The binder covers a helix, an exposed strand edge and the neighbouring loops on a class I SAM-dependent methyltransferase from Erwiniaceae. It is a 64-residue minibinder whose first strand pairs with that edge while its second helix lies against the target's helix.

Target sequence: MSNDNRINAIAVDINYKSTQEFFDGRGNANYINPLSATMYQDNQPQLVAERDRAEKVILAEHISSSLPKRVIELGCGIGRWSWFFAEISPKIEYLGVDFSASLITQAVEHARLRQVPNARFQLMSVTDIQDEHLSLTPPFDMIIISGLMLYLNDADCYAVLSHAARLCAKHGRIYLREPLATDERLTLKEFYSEELKQNYSAIYRTTTEMDAILQFAFPSDVFSCLEWKSPFGDELANRKETQQLYTLISHRGDK

Starting binder: GEPYIYEITMYLKKDIQKKMYEKFKDYNVDIELEGRQIIYLFPDDNPDAKQILKEIVEYYNSLQ

Predicted starting complex, target first:
Amino acid sequence: MSNDNRINAIAVDINYKSTQEFFDGRGNANYINPLSATMYQDNQPQLVAERDRAEKVILAEHISSSLPKRVIELGCGIGRWSWFFAEISPKIEYLGVDFSASLITQAVEHARLRQVPNARFQLMSVTDIQDEHLSLTPPFDMIIISGLMLYLNDADCYAVLSHAARLCAKHGRIYLREPLATDERLTLKEFYSEELKQNYSAIYRTTTEMDAILQFAFPSDVFSCLEWKSPFGDELANRKETQQLYTLISHRGDK
Amino acid sequence: GEPYIYEITMYLKKDIQKKMYEKFKDYNVDIELEGRQIIYLFPDDNPDAKQILKEIVEYYNSLQ
């Protein structure tokens, strides 16, 4: 039996305990491609690999002229971005945070097996970031937020992006990629996903809704933001109601 | 020398921190305590790392 809780247009909160249990389950399961734990597409392991590669190519182009030295990823999952930064330079210091203990332990194991240098992982909720408790001292000249905001209620989205703004070094950059609604806001609230064989919660915001949050967190006299762009080609897209879009938010530095 | 670079850090309530320390103190893993933080450090080539990480998750979850 499935629960079909699809809510269009109006704002409805999701349950974080259910979301935490979902991701703990994902971290304890086996997949054809380990990336599926947080990128899904359990029966399409090559699509997952190609999406991971495409996203990393985009970020590599943006940072090629000025490599970051200190990176934090908010909602790091199994730590796939730690592998990317290690390949660029073994001197880049990386901290990944995630509230799922199962995903964090997977991130440590994958980094160890891949011999990723300078990677730290921390069990921490992004809604409750305590700067003095971070195992890598802020500020960061690169912040990665990739597929996180859809699991957060609106108030926490404002809070998390405000934290990112505070943690961002002068001339630093924030990479933000999200599945956004193509038409109107869509909330899945413990909706049965046939693909995942589990109940799933997510909030797909429109670009207009996301822009409002960005304008709040990133004042235009301090930060610049790229227009939303697709990190994937048409052959990698497989959803009708959502579209993967990214932006890069840059701290302008001293004026 | 080559430092530890594979670590997991948790910020815990003191009673949970104590239990997490006591459970794993005799395992093949280095543990550091700082205030309410617990840090598990995995030496290079630790043959037990996958199992210890799994048990850390399971025990932590059992305390929630």

All structures and binding effects here, however plausible, are computed rather than measured. Each mutant is compared with the reference, the best design so far. Residues numbered above 64 are the target's, and the rest are the binder's unless stated otherwise.

## Mutant 1

Q: Ile8, on the first strand, rests against the target's Ile104. What does leucine in place of Ile8 do?

A: Computed binding goes up sharply, and this becomes the reference. Leu8 reaches both Ile104 and Val108, so its shape probably fits this hydrophobic patch better.

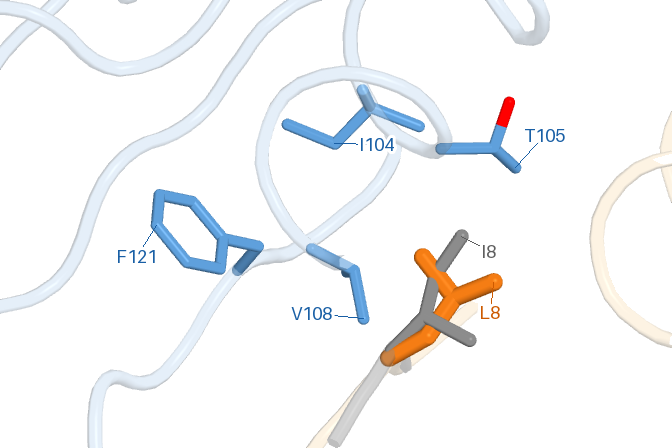
Leucine (orange) in place of Ile8 (gray), with target residues Ile104, Val108 and Phe121 in blue. Here and below, any dashes link polar atoms that lie close in one sampled model; the discussion ignores those that don't recur across predictions.

## Mutant 2

Q: Loop residue Tyr4 touches Gln115 and Pro117, while third-strand Gln37 hydrogen-bonds to the His133 backbone. What about methionine in place of Tyr4 and asparagine in place of Gln37?

A: This is a far better predicted binder, and both substitutions are kept. Those contacts persist, Asn37 adds a hydrogen bond to Gln122, and Tyr11 gains a backbone bond to Leu123. Tighter strand pairing may explain the gain, though neither substitution is isolated.

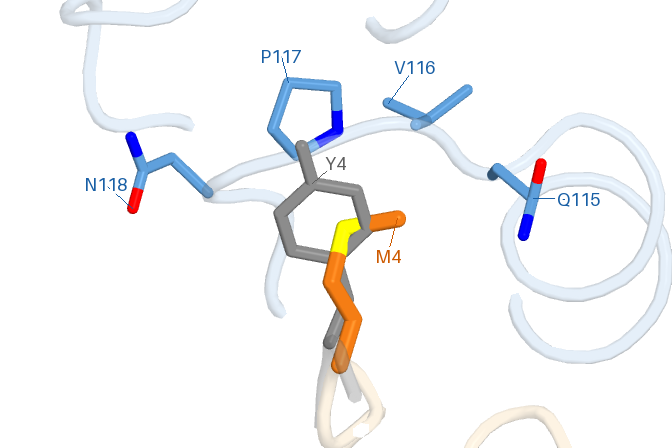
Methionine in place of Tyr4, beside Gln115 and Pro117.

## Mutant 3

Q: First-strand Thr9 touches Gln122 and Ser135. On the helix, Lys50 meets Glu109, and Val57 covers Ala101, Ser102 and Thr105. What follows from serine in place of Thr9, glutamate in place of Lys50 and isoleucine in place of Val57?

A: Computed binding drops steeply. The Ser135 and Thr105 contacts at these positions disappear, and Glu50 sits near the like-charged Glu109. Any of these could contribute.

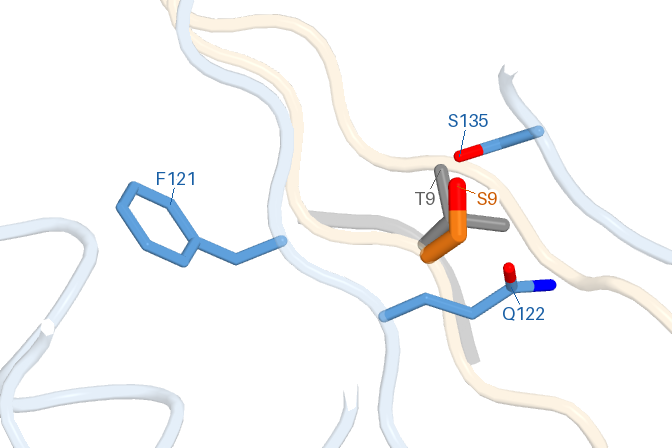
Serine in place of Thr9, near Gln122 and Ser135.

## Mutant 4

Q: First-strand Tyr11 pairs with the Leu123 backbone and lies against Met124, Gln130 and His133. How does arginine in place of Tyr11 fare?

A: It makes a much poorer predicted binder. Arg11 holds only His133, and Asn37 loses both hydrogen bonds, suggesting that a broad ring supports this region.

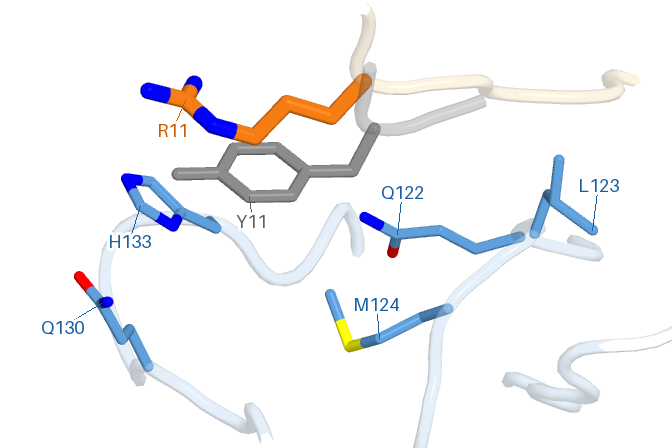
Arginine in place of Tyr11, with Met124, Gln130 and His133.

## Mutant 5

Q: Thr9 and Asn37 both contact Gln122, while loop residue Asn46 grazes Arg112. What happens with alanine in place of Thr9, glutamate in place of Asn37 and serine in place of Asn46?

A: Computed binding goes far down. Ser46 gains a backbone bond to Arg112, but Ala9 misses Ser135, Glu37 lacks asparagine's hydrogen bonds, and Tyr11 loses most of its contacts. The strand edge probably loosens.

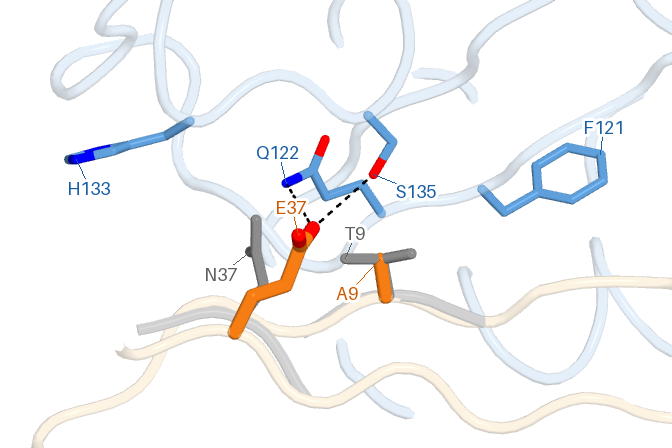
Alanine in place of Thr9 and glutamate in place of Asn37, near Gln122 and His133.

## Mutant 6

Q: Lys50 lies against Glu109. What does aspartate in place of Lys50 do?

A: Computed binding is about level, and the reference stays. A new salt bridge to Arg112 may offset repulsion from Glu109.

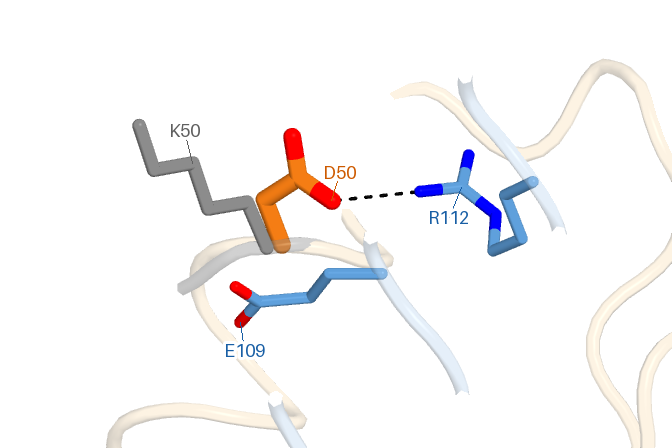
Aspartate in place of Lys50, with Glu109 and Arg112.

## Mutant 7

Q: Thr9 makes backbone bonds to Phe121 and Leu123, and helical Leu53 spans Thr105, Val108 and Glu109. What about asparagine in place of Thr9 and glutamate in place of Leu53?

A: The result is a far poorer predicted binder. Asn9 loses the Phe121 bond, and Glu53 retains only Thr105. Weaker pairing and a charge near hydrophobic surface are both plausible causes.

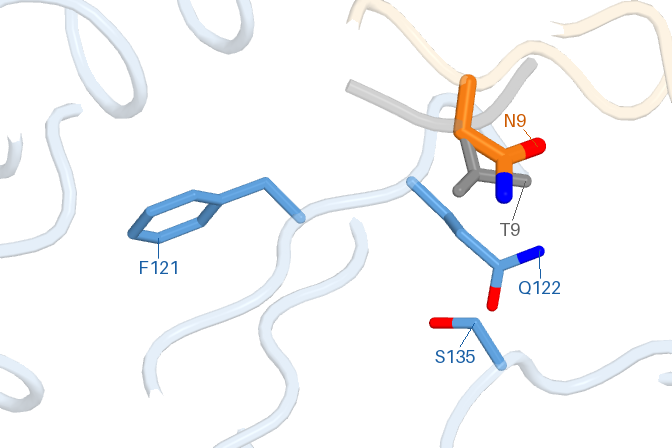
Asparagine in place of Thr9, beside Phe121 and Gln122.

## Mutant 8

Q: Met4 touches Gln115 and Pro117, Leu8 touches Ile104 and Val108, and helical Asn61 scarcely reaches the target. What comes of serine in place of Met4, tyrosine in place of Leu8 and tyrosine in place of Asn61?

A: Computed binding falls sharply, despite hydrogen bonds from Tyr61 to the target's Asp24, Ala101 and Ser102. Ser4 makes no lasting contact, and Tyr8 may be too bulky for its patch.

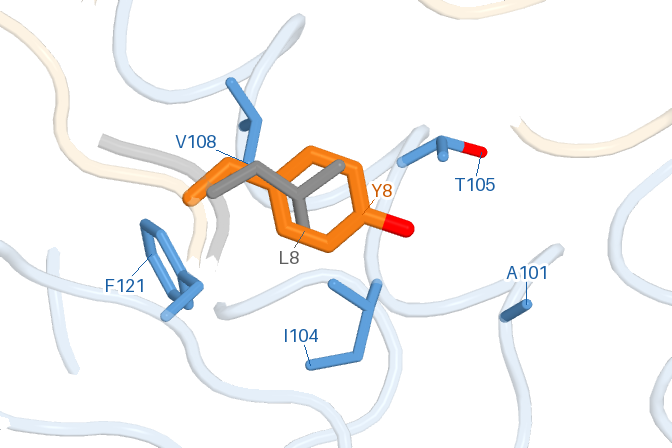
Tyrosine in place of Leu8, among Ile104, Thr105 and Val108.

## Mutant 9

Q: First-strand Glu7 and helical Asn61 only brush the target, while loop residue Asp44 hydrogen-bonds to Arg112 and Gln115. What about phenylalanine in place of Glu7, glutamine in place of Asp44 and arginine in place of Asn61?

A: Computed binding hardly moves, so none is kept. Phe7 meets Arg120, Gln44 keeps both partners, and Arg61 reaches the target's Asp24, without evident net benefit.

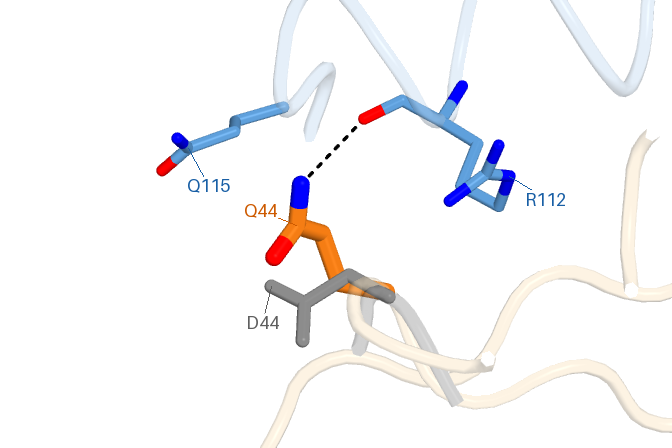
Glutamine in place of Asp44, with Arg112 and Gln115.

## Mutant 10

Q: Leu8 and Val57 face the target's helix, and Tyr11 spans Leu123, Met124, Gln130 and His133. What follows from valine in place of Leu8, threonine in place of Tyr11 and leucine in place of Val57?

A: This predicted binder is much poorer. Val8 loses Ile104, Thr11 loses Leu123 and Gln130, and Leu57 loses Ser102. The smaller strand residues probably leave the interface underfilled.

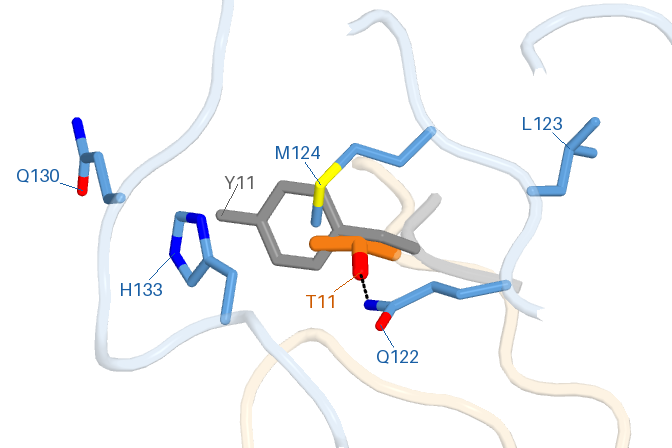
Threonine in place of Tyr11, near Gln122, Met124 and His133.

## Mutant 11

Q: Thr9 touches Gln122 and Ser135, Asn37 bonds to Gln122 and His133, and Lys50 meets Glu109. How do serine in place of Thr9, glutamine in place of Asn37 and glutamate in place of Lys50 fare?

A: Computed binding goes down heavily. Ser9 keeps only its backbone bonds, Gln37 hardly engages, and Glu50 neighbours Glu109. Tyr11 also unpairs from Leu123, again suggesting a loosened edge.

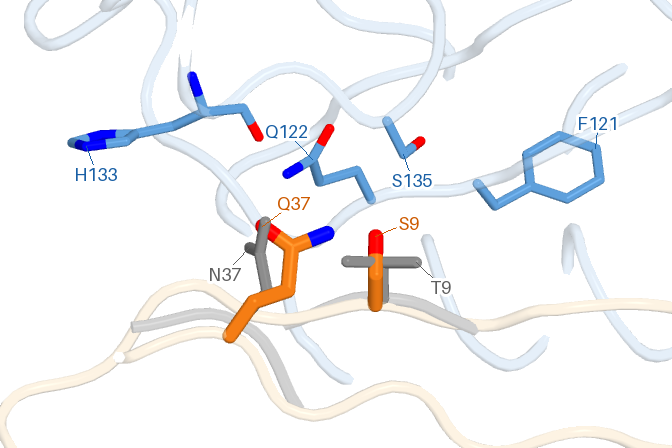
Serine in place of Thr9 and glutamine in place of Asn37, near Gln122 and Ser135.

## Mutant 12

Q: Leu53 covers Thr105, Val108 and Glu109, whereas Asn61 makes little contact. What about valine in place of Leu53 and threonine in place of Asn61?

A: They give a far poorer predicted binder. The complex cannot be modelled reliably, so contacts offer no explanation, though valine may be too short.

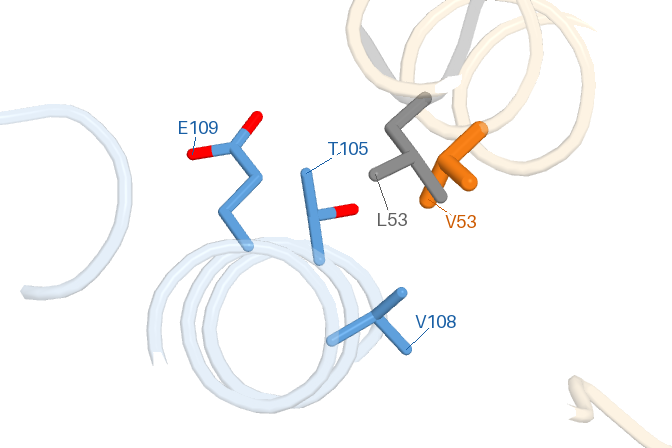
Valine in place of Leu53, with Thr105, Val108 and Glu109.

## Mutant 13

Q: Tyr11 lies against Met124, Gln130 and His133, helical Ala49 against Arg112, and Val57 against Ala101, Ser102 and Thr105. What happens with tryptophan in place of Tyr11, glutamine in place of Ala49 and alanine in place of Val57?

A: Computed binding goes up, and all three enter the reference. Trp11 preserves tyrosine's contacts, Gln49 adds a hydrogen bond to Glu109, and Ala57 leaves Ser102, which now bonds to Asn61. The larger ring or the new bonds could be responsible.

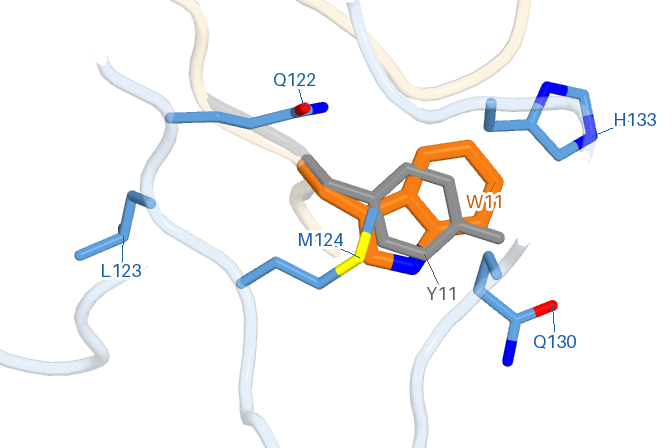
Tryptophan in place of Tyr11, beside Met124, Gln130 and His133.

## Mutant 14

Q: Glu7 now rests on Arg120, and Thr9 on Gln122. What do valine in place of Glu7 and arginine in place of Thr9 do?

A: Computed binding goes down. Val7 pairs with Phe121 and Arg9 reaches His133 and Ser135, but Trp11 loses Leu123 and Met124, and Asn37 loses Gln122. The long arginine may displace its neighbours.

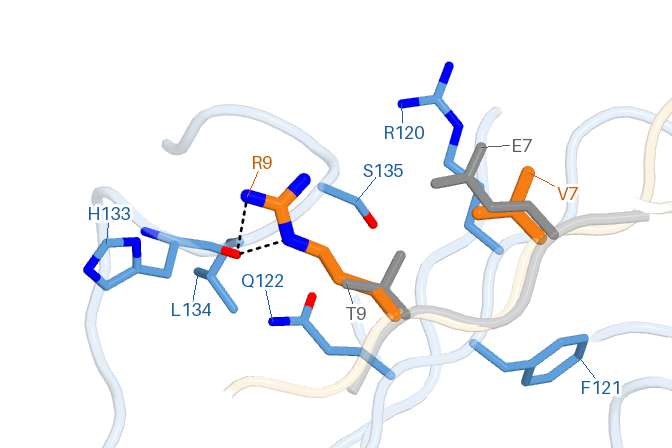
Arginine in place of Thr9 and valine in place of Glu7, with Arg120, Gln122 and His133.

## Mutant 15

Q: Leu53 still spans Thr105, Val108 and Glu109. How does isoleucine in place of Leu53 compare?

A: It is a poorer predicted binder. Both Ile53 and Gln49 lose Glu109, so branching close to the backbone seems to fit less well here.

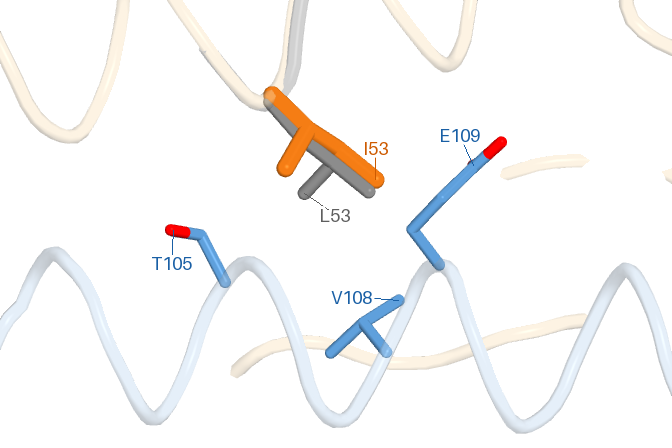
Isoleucine in place of Leu53, near Thr105, Val108 and Glu109.

## Mutant 16

Q: Met4 touches Gln115 and Pro117, and loop residue Leu12 skims Leu123. What about tyrosine in place of Met4 and methionine in place of Leu12?

A: Computed binding is essentially unchanged, and the reference stands. Tyr4 trades Gln115 for bonds to the Asn118 and Ala119 backbones, while Met12 has no stable partner. This hints that Asn37 matters more than Met4 in mutant 2.

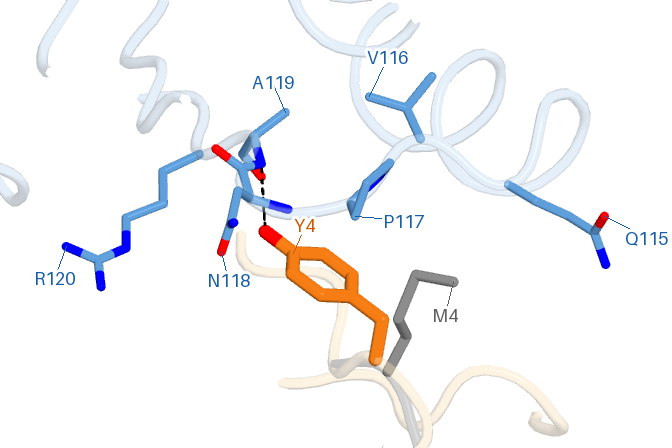
Tyrosine in place of Met4, beside Pro117, Asn118 and Ala119.

## Mutant 17

Q: First-strand Tyr6 sits against Ala111 and Arg112. What does tryptophan in place of Tyr6 do?

A: Computed binding stays about the same, and tyrosine remains. Trp6 additionally reaches Gln115 and Val116, but the wider contact brings no apparent advantage.

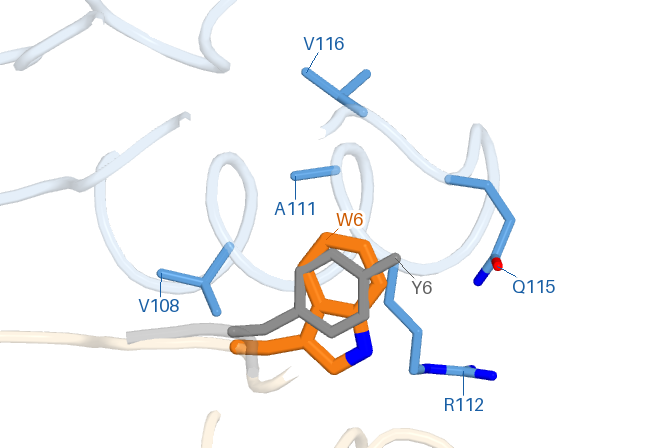
Tryptophan in place of Tyr6, with Ala111, Arg112, Gln115 and Val116.

## What the predictions favor

Mutant 13 is the best overall and a far better predicted binder than the start. It carries Met4, Leu8, Trp11, Asn37, Gln49 and Ala57.

Final binder: GEPMIYELTMWLKKDIQKKMYEKFKDYNVDIELEGRNIIYLFPDDNPDQKQILKEIAEYYNSLQ

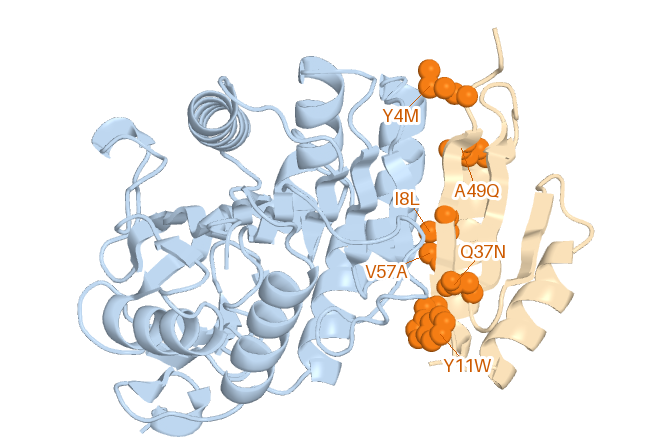
The final complex, with the target pale blue, the binder pale orange and side chains that differ from the start as orange spheres.

The predictions favor a binder strand paired with the target's Phe121 and Leu123, with threonine at position 9, a large aromatic at 11 against Met124, Gln130 and His133, and asparagine at 37 bridging Gln122 and His133. Against the target's helix, they favor leucine at both 8 and 53, where even isoleucine lowers computed binding. Glutamine at 49 and alanine at 57 fit, although their separate effects are unknown.

Positions 4, 6, 7, 44, 50 and 61 appear to tolerate some variation. The choices to avoid are arginine at 11 and, judging from combined substitutions, replacing Thr9, shrinking residue 11, or placing a short or charged side chain at 53.